# Shaping a nanobody against a DUF222 domain-containing protein

A lone tryptophan, with its broad aromatic ring, sits in a helix of the target, a DUF222 domain-containing protein.

Target sequence: MSLDVSEDLLHKAEAGEVGDADFIDCVKQSLPFAWELIAKVVNDLKNGVVSSSGSTQFADNTTPPPDEQARGQLLRVLASDAMRGALERHYGVKLAFQNCHRIAAFPAAEVDSDTYRKFISPRGQLLNQSPELRDC

Starting nanobody: EVQLVESGGGVVQPGGSLRLSCAASGSIDNILSMAWYRQAPGKQRELVALIFIKYGPGSADSVKGRFTISRVNAKDTVYLQMNSLRPEDTALYYCYMFTSLGGPEVFYWGQGTLVTVSS

Folding the sequences together gives this model.
Amino acid sequence: MSLDVSEDLLHKAEAGEVGDADFIDCVKQSLPFAWELIAKVVNDLKNGVVSSSGSTQFADNTTPPPDEQARGQLLRVLASDAMRGALERHYGVKLAFQNCHRIAAFPAAEVDSDTYRKFISPRGQLLNQSPELRDC
Amino acid sequence: EVQLVESGGGVVQPGGSLRLSCAASGSIDNILSMAWYRQAPGKQRELVALIFIKYGPGSADSVKGRFTISRVNAKDTVYLQMNSLRPEDTALYYCYMFTSLGGPEVFYWGQGTLVTVSS
Repeated sequence: MSLDVSEDLLHKAEAGEVGDADFIDCVKQSLPFAWELIAKVVNDLKNGVVSSSGSTQFADNTTPPPDEQARGQLLRVLASDAMRGALERHYGVKLAFQNCHRIAAFPAAEVDSDTYRKFISPRGQLLNQSPELRDC
Repeated sequence: EVQLVESGGGVVQPGGSLRLSCAASGSIDNILSMAWYRQAPGKQRELVALIFIKYGPGSADSVKGRFTISRVNAKDTVYLQMNSLRPEDTALYYCYMFTSLGGPEVFYWGQGTLVTVSS
């Protein structure tokens, strides 16, 4: 099970009363490595610690997770529309994911940018095959 | 209120070594990760090394095998061991700590310690 859902939160869900704040708290507790890494990448973006990529700046992570459990957390968060969407709304960013553990945060306003399109493209995926990313 | 204080910077010859340290001026509850960043003149600040308290070190590729991050258990102190230094490692080095007390995320930054690698 990806999420550790409290009785109170389950009751709220049955009543149709789950807000983003409650859901994000659940994600933070259930998938703490993924949350910590995403928060760090978002903070990098806000502080100008960005990747060099054309006219649009974004922050990303290329550091491998310490183990398979940690990598699995990233995969579960980013593959879930609900989890990814809630985090995007909470931080005001657009999250993108390539191979393994290369997640990126773009400013929300840049989702139509050429840099963003290249990042999420088949070409972008194929070119993201550096040695440290191939062993995932 | 709480400040991160870096030390250990200085001038060193190419090929030399330095050890940077960073400590909090007070107690920081529930630290989740610690890191070192650097900023060279005219460049953007970049991650050098990162350590997750629960998950161990995750190194940035920019300093492959030359720099090692470590921490002292029971203290809010983080170190950066820098070996085989090169002129391009010249930068202001910043300590970083990330915490959350079940509420908003809080990020602490130091003022930086200067490392100059020159012959």

All structures and binding outcomes here were estimated by computation, and none was measured. Each candidate carried one mutation and was compared with the baseline, the best design up to that point. Residues are numbered sequentially along each chain, without an antibody numbering scheme.

## 1. Phe98 to Asn

Mutating Phe98 to Asn in the binder's CDR3 loop was expected to hurt binding. A small polar amide replaced an aromatic ring, but neither the starting design nor this candidate could be placed reliably on the target, so no contact explained the result.

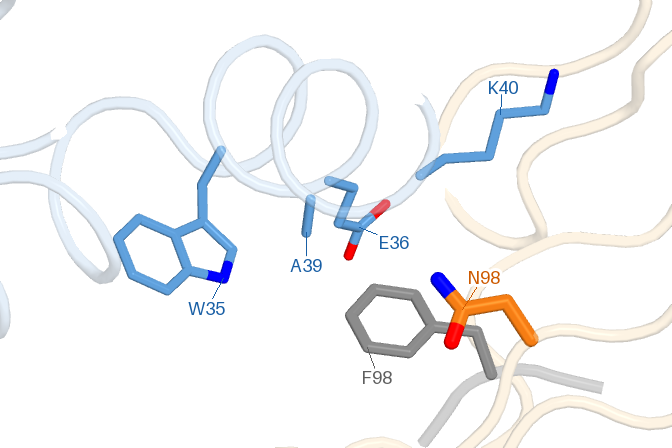
Phe98 to Asn, with the old side chain gray, the new one orange, and target Trp35, Glu36, Ala39 and Lys40 blue. Each close-up shows one of several predicted models, with close polar atoms joined by dashes; the text counts only contacts that most of the models share.

## 2. Gly103 to Tyr

With Gly103 changed to Tyr in CDR3, the nanobody was predicted to bind worse. Tyrosine adds bulk and restricts the backbone, though the binding geometry remained too uncertain to blame either effect.

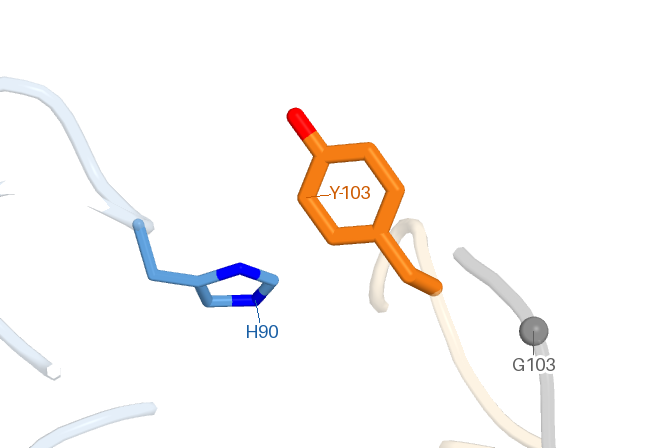
Gly103 to Tyr near target His90, with the old binder laid onto the new pose.

## 3. Glu105 to Trp

The CDR3 mutation Glu105 to Trp was computed to be unfavorable. It traded a negative charge for a large ring without settling the nanobody on the target.

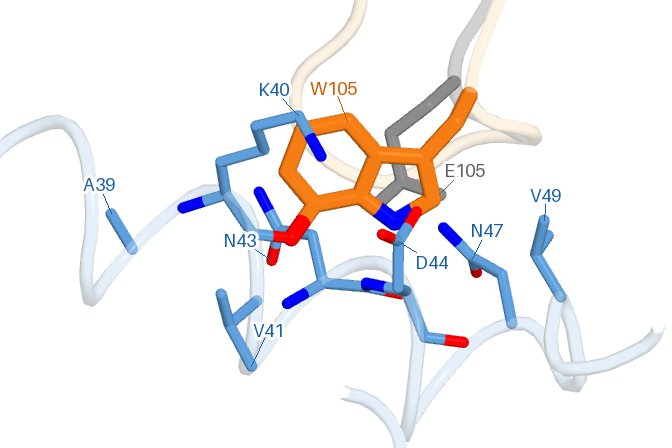
Glu105 to Trp near target Lys40, Asn43 and Asp44, with the old binder laid onto the new pose.

## 4. Tyr55 to Leu

In CDR2, Tyr55 to Leu was predicted to diminish binding. Leucine kept hydrophobic character while giving up the ring and hydroxyl, but there were no dependable contacts to compare.

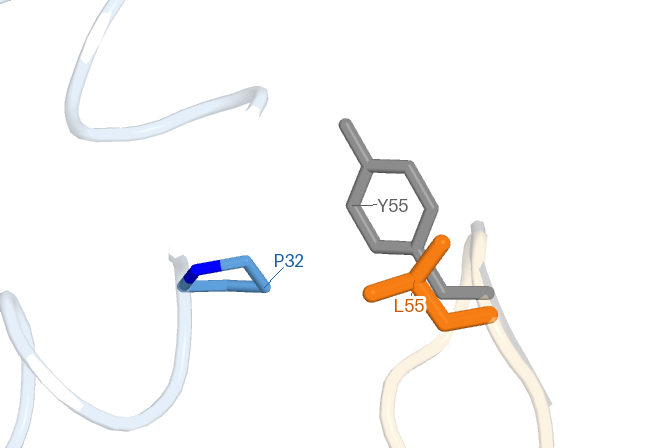
Tyr55 to Leu near target Pro32, with the old binder laid onto the new pose.

## 5. Gly103 to Asn

Changing the binder's Gly103 to Asn was expected to hurt, and its placement stayed unresolved. Both tyrosine and asparagine had fared worse here, perhaps because CDR3 benefited from glycine's flexibility. The starting design remained the baseline.

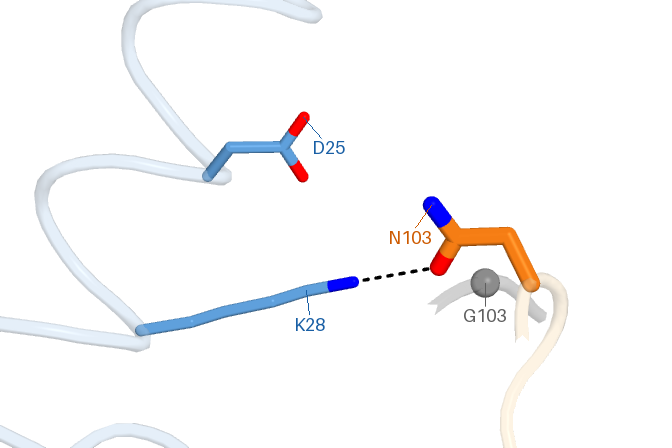
Gly103 to Asn, with target Asp25 and Lys28.

## 6. Tyr96 to Thr

With Tyr96 mutated to Thr at the base of CDR3, the modelled interface improved. The nanobody now took up a well-defined position, although Thr96 made no consistent contact with the target. The benefit was probably indirect: a smaller side chain may have given neighboring residues room to settle. This candidate became the baseline.

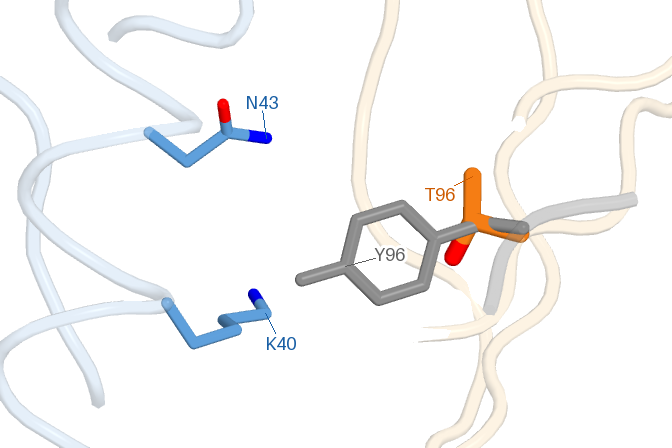
Tyr96 to Thr, with target Lys40 and Asn43.

## 7. Pro57 to Thr

Pro57 to Thr in CDR2 was predicted to boost binding greatly. Neither residue consistently touched the target, so direct contacts did not explain the gain. Proline's ring constrains the backbone, and removing it may have let the loop present its other side chains better. Thr57 joined Thr96 in the baseline.

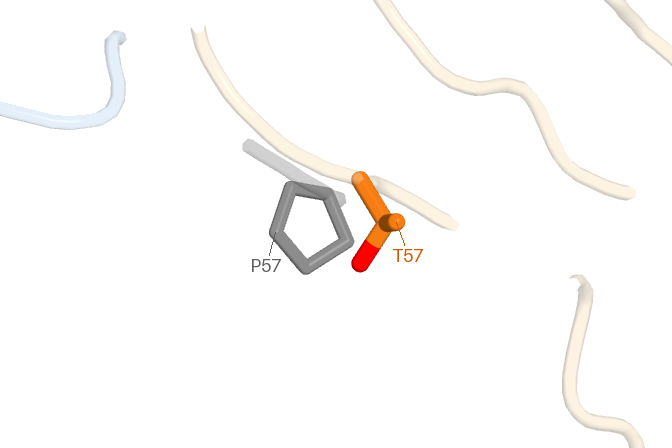
Pro57 to Thr, with no target residue close enough to be drawn.

## 8. Leu32 to Tyr

The candidate carrying Leu32 to Tyr in CDR1 was predicted to bind far worse. Leucine had rested against target Trp35 and Glu36, whereas the tyrosine variant had no reliable binding position. The longer, rigid side chain may not have fitted against the helix. Leucine was kept.

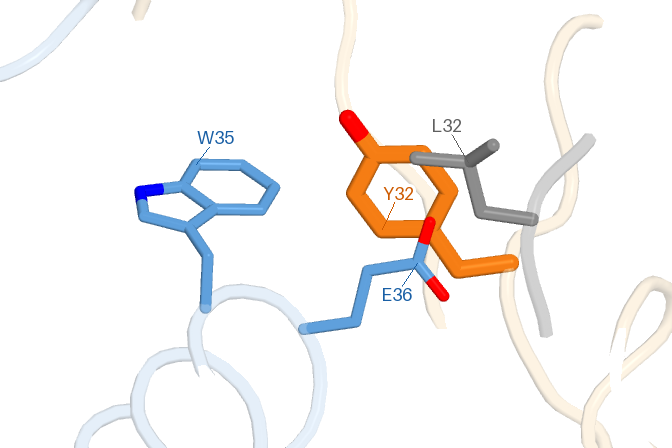
Leu32 to Tyr beside target Trp35 and Glu36.

## 9. Phe98 to Pro

Phe98 to Pro in CDR3 was computed to be strongly unfavorable. In the baseline, the phenyl ring lay against target Trp35 and Ala39, a nonpolar patch spanning one helical turn. With proline, the arrangement of the complex became uncertain, plausibly because that patch lost its cover and the binder's backbone was also constrained.

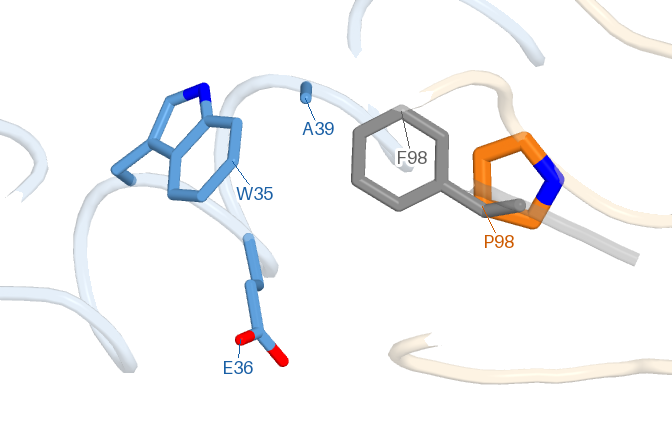
Phe98 to Pro, laid onto the earlier design's pose, with target Trp35, Glu36 and Ala39.

## 10. Tyr55 to Lys

Changing Tyr55 to Lys in CDR2 was expected to hurt binding severely. Tyrosine had met target Phe33, pairing aromatic side chains, and the lysine variant could not be placed with confidence. A flexible, charged chain was probably a poor substitute for the ring, which leucine had also lacked. Tyr55 stayed.

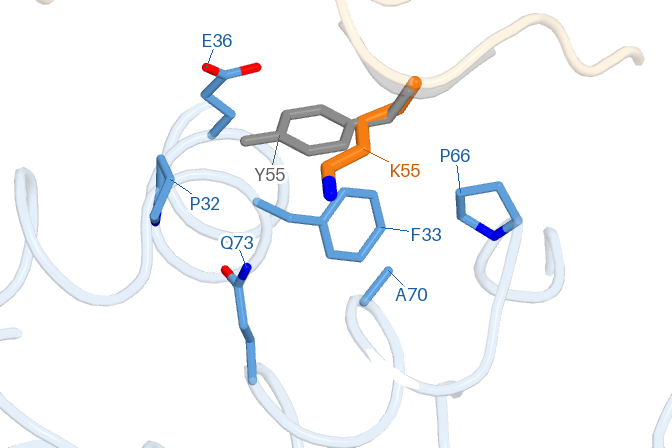
Tyr55 to Lys, laid onto the earlier design's pose, with target residues including Pro32, Phe33 and Glu36.

## 11. Phe98 to Val

When the binder's Phe98 was changed to Val, the modelled interface deteriorated sharply. Packing against target Trp35 and Ala39 gave way to an ill-defined complex. Valine is hydrophobic but short, so this result, alongside those for asparagine and proline, suggested that the position needed the reach and flat surface of a ring.

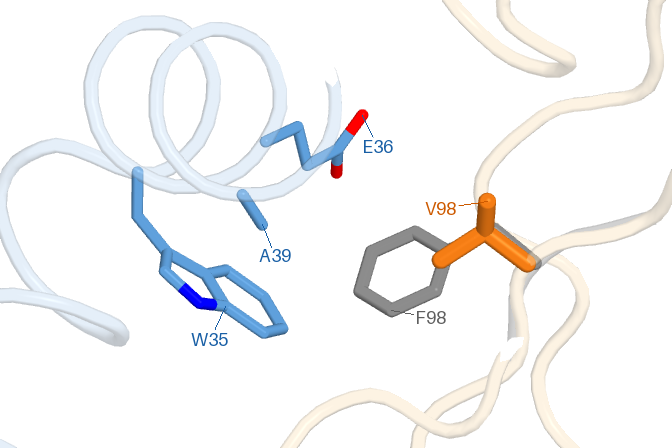
Phe98 to Val, laid onto the earlier design's pose, with target Trp35, Glu36 and Ala39.

## 12. Phe52 to Ile

The CDR2 mutation Phe52 to Ile was predicted to diminish binding greatly. Phenylalanine had spanned target Phe33, Glu36 and Leu37, and without it the nanobody lost its clear placement. Isoleucine, smaller and branched near the backbone, probably could not cover the same surface. The baseline was unchanged.

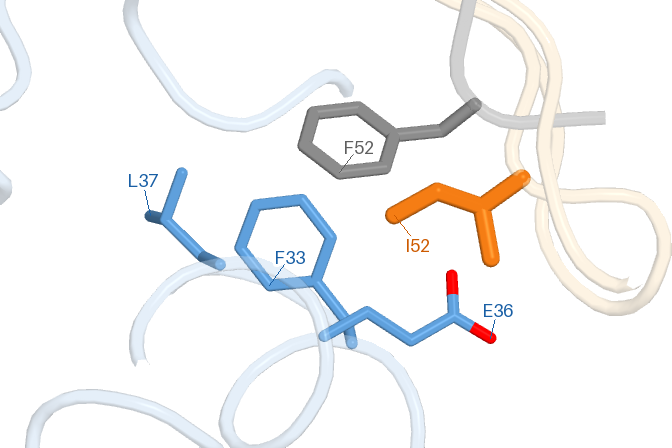
Phe52 to Ile beside target Phe33, Glu36 and Leu37.

## 13. Gly58 to Gln

Gly58 to Gln in CDR2 was expected to help binding. Glycine had only grazed Thr63, in a target loop, while glutamine packed against it. The added side chain apparently filled space beside a polar residue, where its amide could be tolerated. Gln58 was carried forward with Thr57 and Thr96.

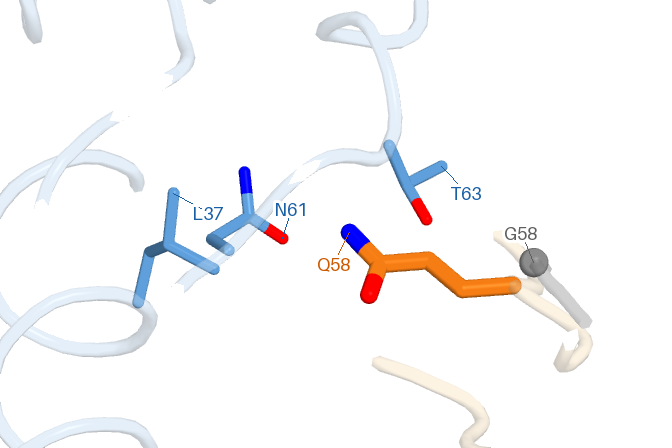
Gly58 to Gln, with target Leu37, Asn61 and Thr63.

## 14. Ser100 to Val

Mutating Ser100 to Val in CDR3 left predicted binding about the same. Both side chains leaned on target Trp35, suggesting that this contact depended on neither a hydroxyl nor extra hydrophobic surface. The baseline kept serine.

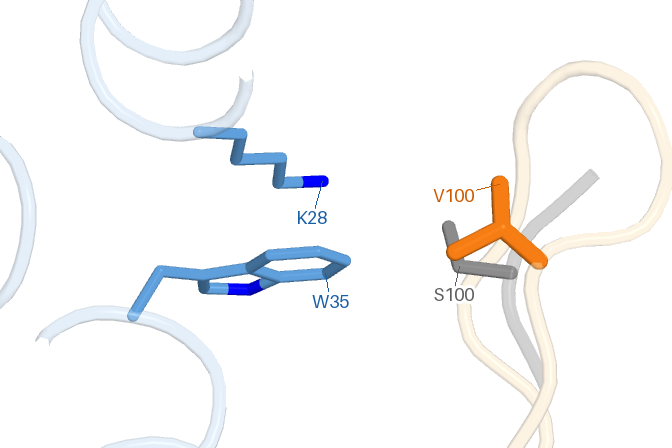
Ser100 to Val, with target Lys28 and Trp35.

## 15. Asp29 to Ser

Asp29 to Ser in CDR1 was computed to be essentially neutral. Neither residue held a lasting contact with the target, so the negative charge seemed to matter little. The mutation was not adopted.

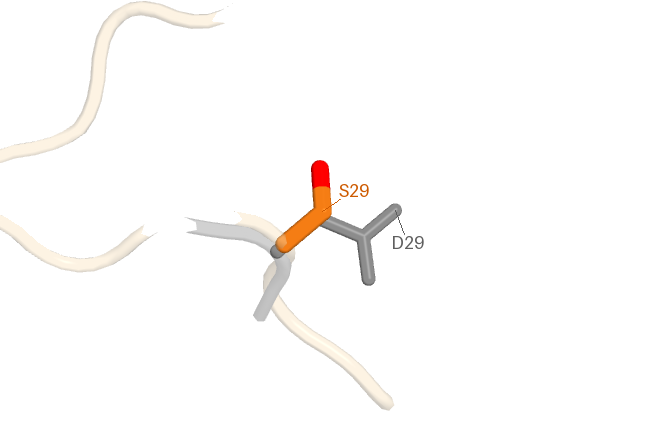
Asp29 to Ser, with no target residue near enough to appear.

## 16. Phe98 to Pro

Phe98 to Pro, now in the baseline containing Gln58, gave a candidate predicted to bind far worse. As before, removing the ring from target Trp35 and Ala39 left no trustworthy arrangement of the complex. The added CDR2 packing evidently could not compensate, and Phe98 stayed.

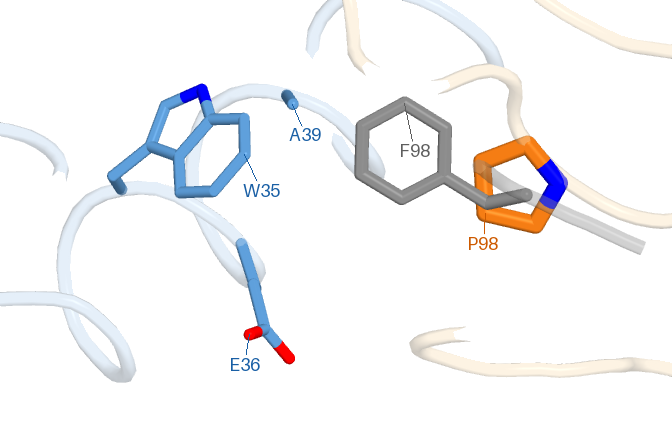
Phe98 to Pro beside target Trp35, Glu36 and Ala39, with the variant laid onto the earlier design's pose.

## 17. Glu105 to Phe

With Glu105 changed to Phe in CDR3, the modelled interface deteriorated greatly. Glutamate had formed a salt bridge with target Lys28, hydrogen-bonded to target His90 and Tyr91, and packed against target Trp35 and Tyr91. Phenylalanine lay against target Ala39 and Tyr91 but could not replace the polar bonds.

Packing was also lost elsewhere: between binder Leu32 and target Trp35, binder Tyr37 and target Asp44, and binder Phe52 and target Phe33. The carboxylate may therefore have helped to orient the whole nanobody, an inference consistent with the earlier setback for tryptophan. Glutamate was retained.

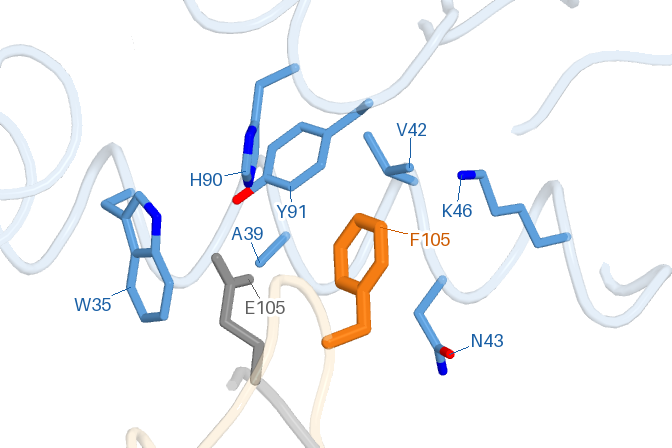
Glu105 to Phe, with target residues including Trp35, Ala39, His90 and Tyr91.

## The resulting design and the target's preferences

The best design combined Tyr96 to Thr, Pro57 to Thr and Gly58 to Gln. It had a confidently modelled interface and was predicted to bind far better than the start.

Final sequence: EVQLVESGGGVVQPGGSLRLSCAASGSIDNILSMAWYRQAPGKQRELVALIFIKYGTQSADSVKGRFTISRVNAKDTVYLQMNSLRPEDTALYYCTMFTSLGGPEVFYWGQGTLVTVSS

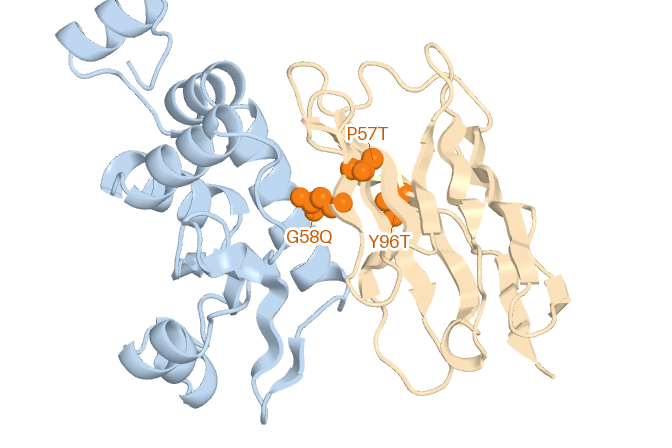
The final complex, with the target pale blue, the binder pale orange and side chains that differ from the start as orange spheres.

In this model, the nanobody followed the target's Trp35 helix and the loop beyond it. Binder Phe107 covered target Ala39, Lys40 and Asn43, while binder Leu47 and Leu50 also met that lysine. From the framework, Tyr37 hydrogen-bonded to target Asp44, Arg45 lay against target Val49, and Trp109 against target Asn47. Binder Asp61 sat near target Glu132, a possible repulsion. None of these binder positions was varied, so their importance remained untested.

Among the tested positions, the predictions favored aromatic side chains on the helix's nonpolar surface: binder Phe98 on target Trp35 and Ala39, and binder Phe52 and Tyr55 around target Phe33. They also favored a moderately sized leucine at binder position 32, a glutamine at 58 to reach target Thr63, and a glutamate at 105 to engage target Lys28, His90 and Tyr91. Away from direct contact, they preferred threonine to the binder's original Pro57 and Tyr96, while positions 29 and 100 tolerated the changes tried. They argued against removing the contacting rings, replacing the binder's Gly103, or putting a bulky aromatic where its Leu32 or Glu105 already suited the target.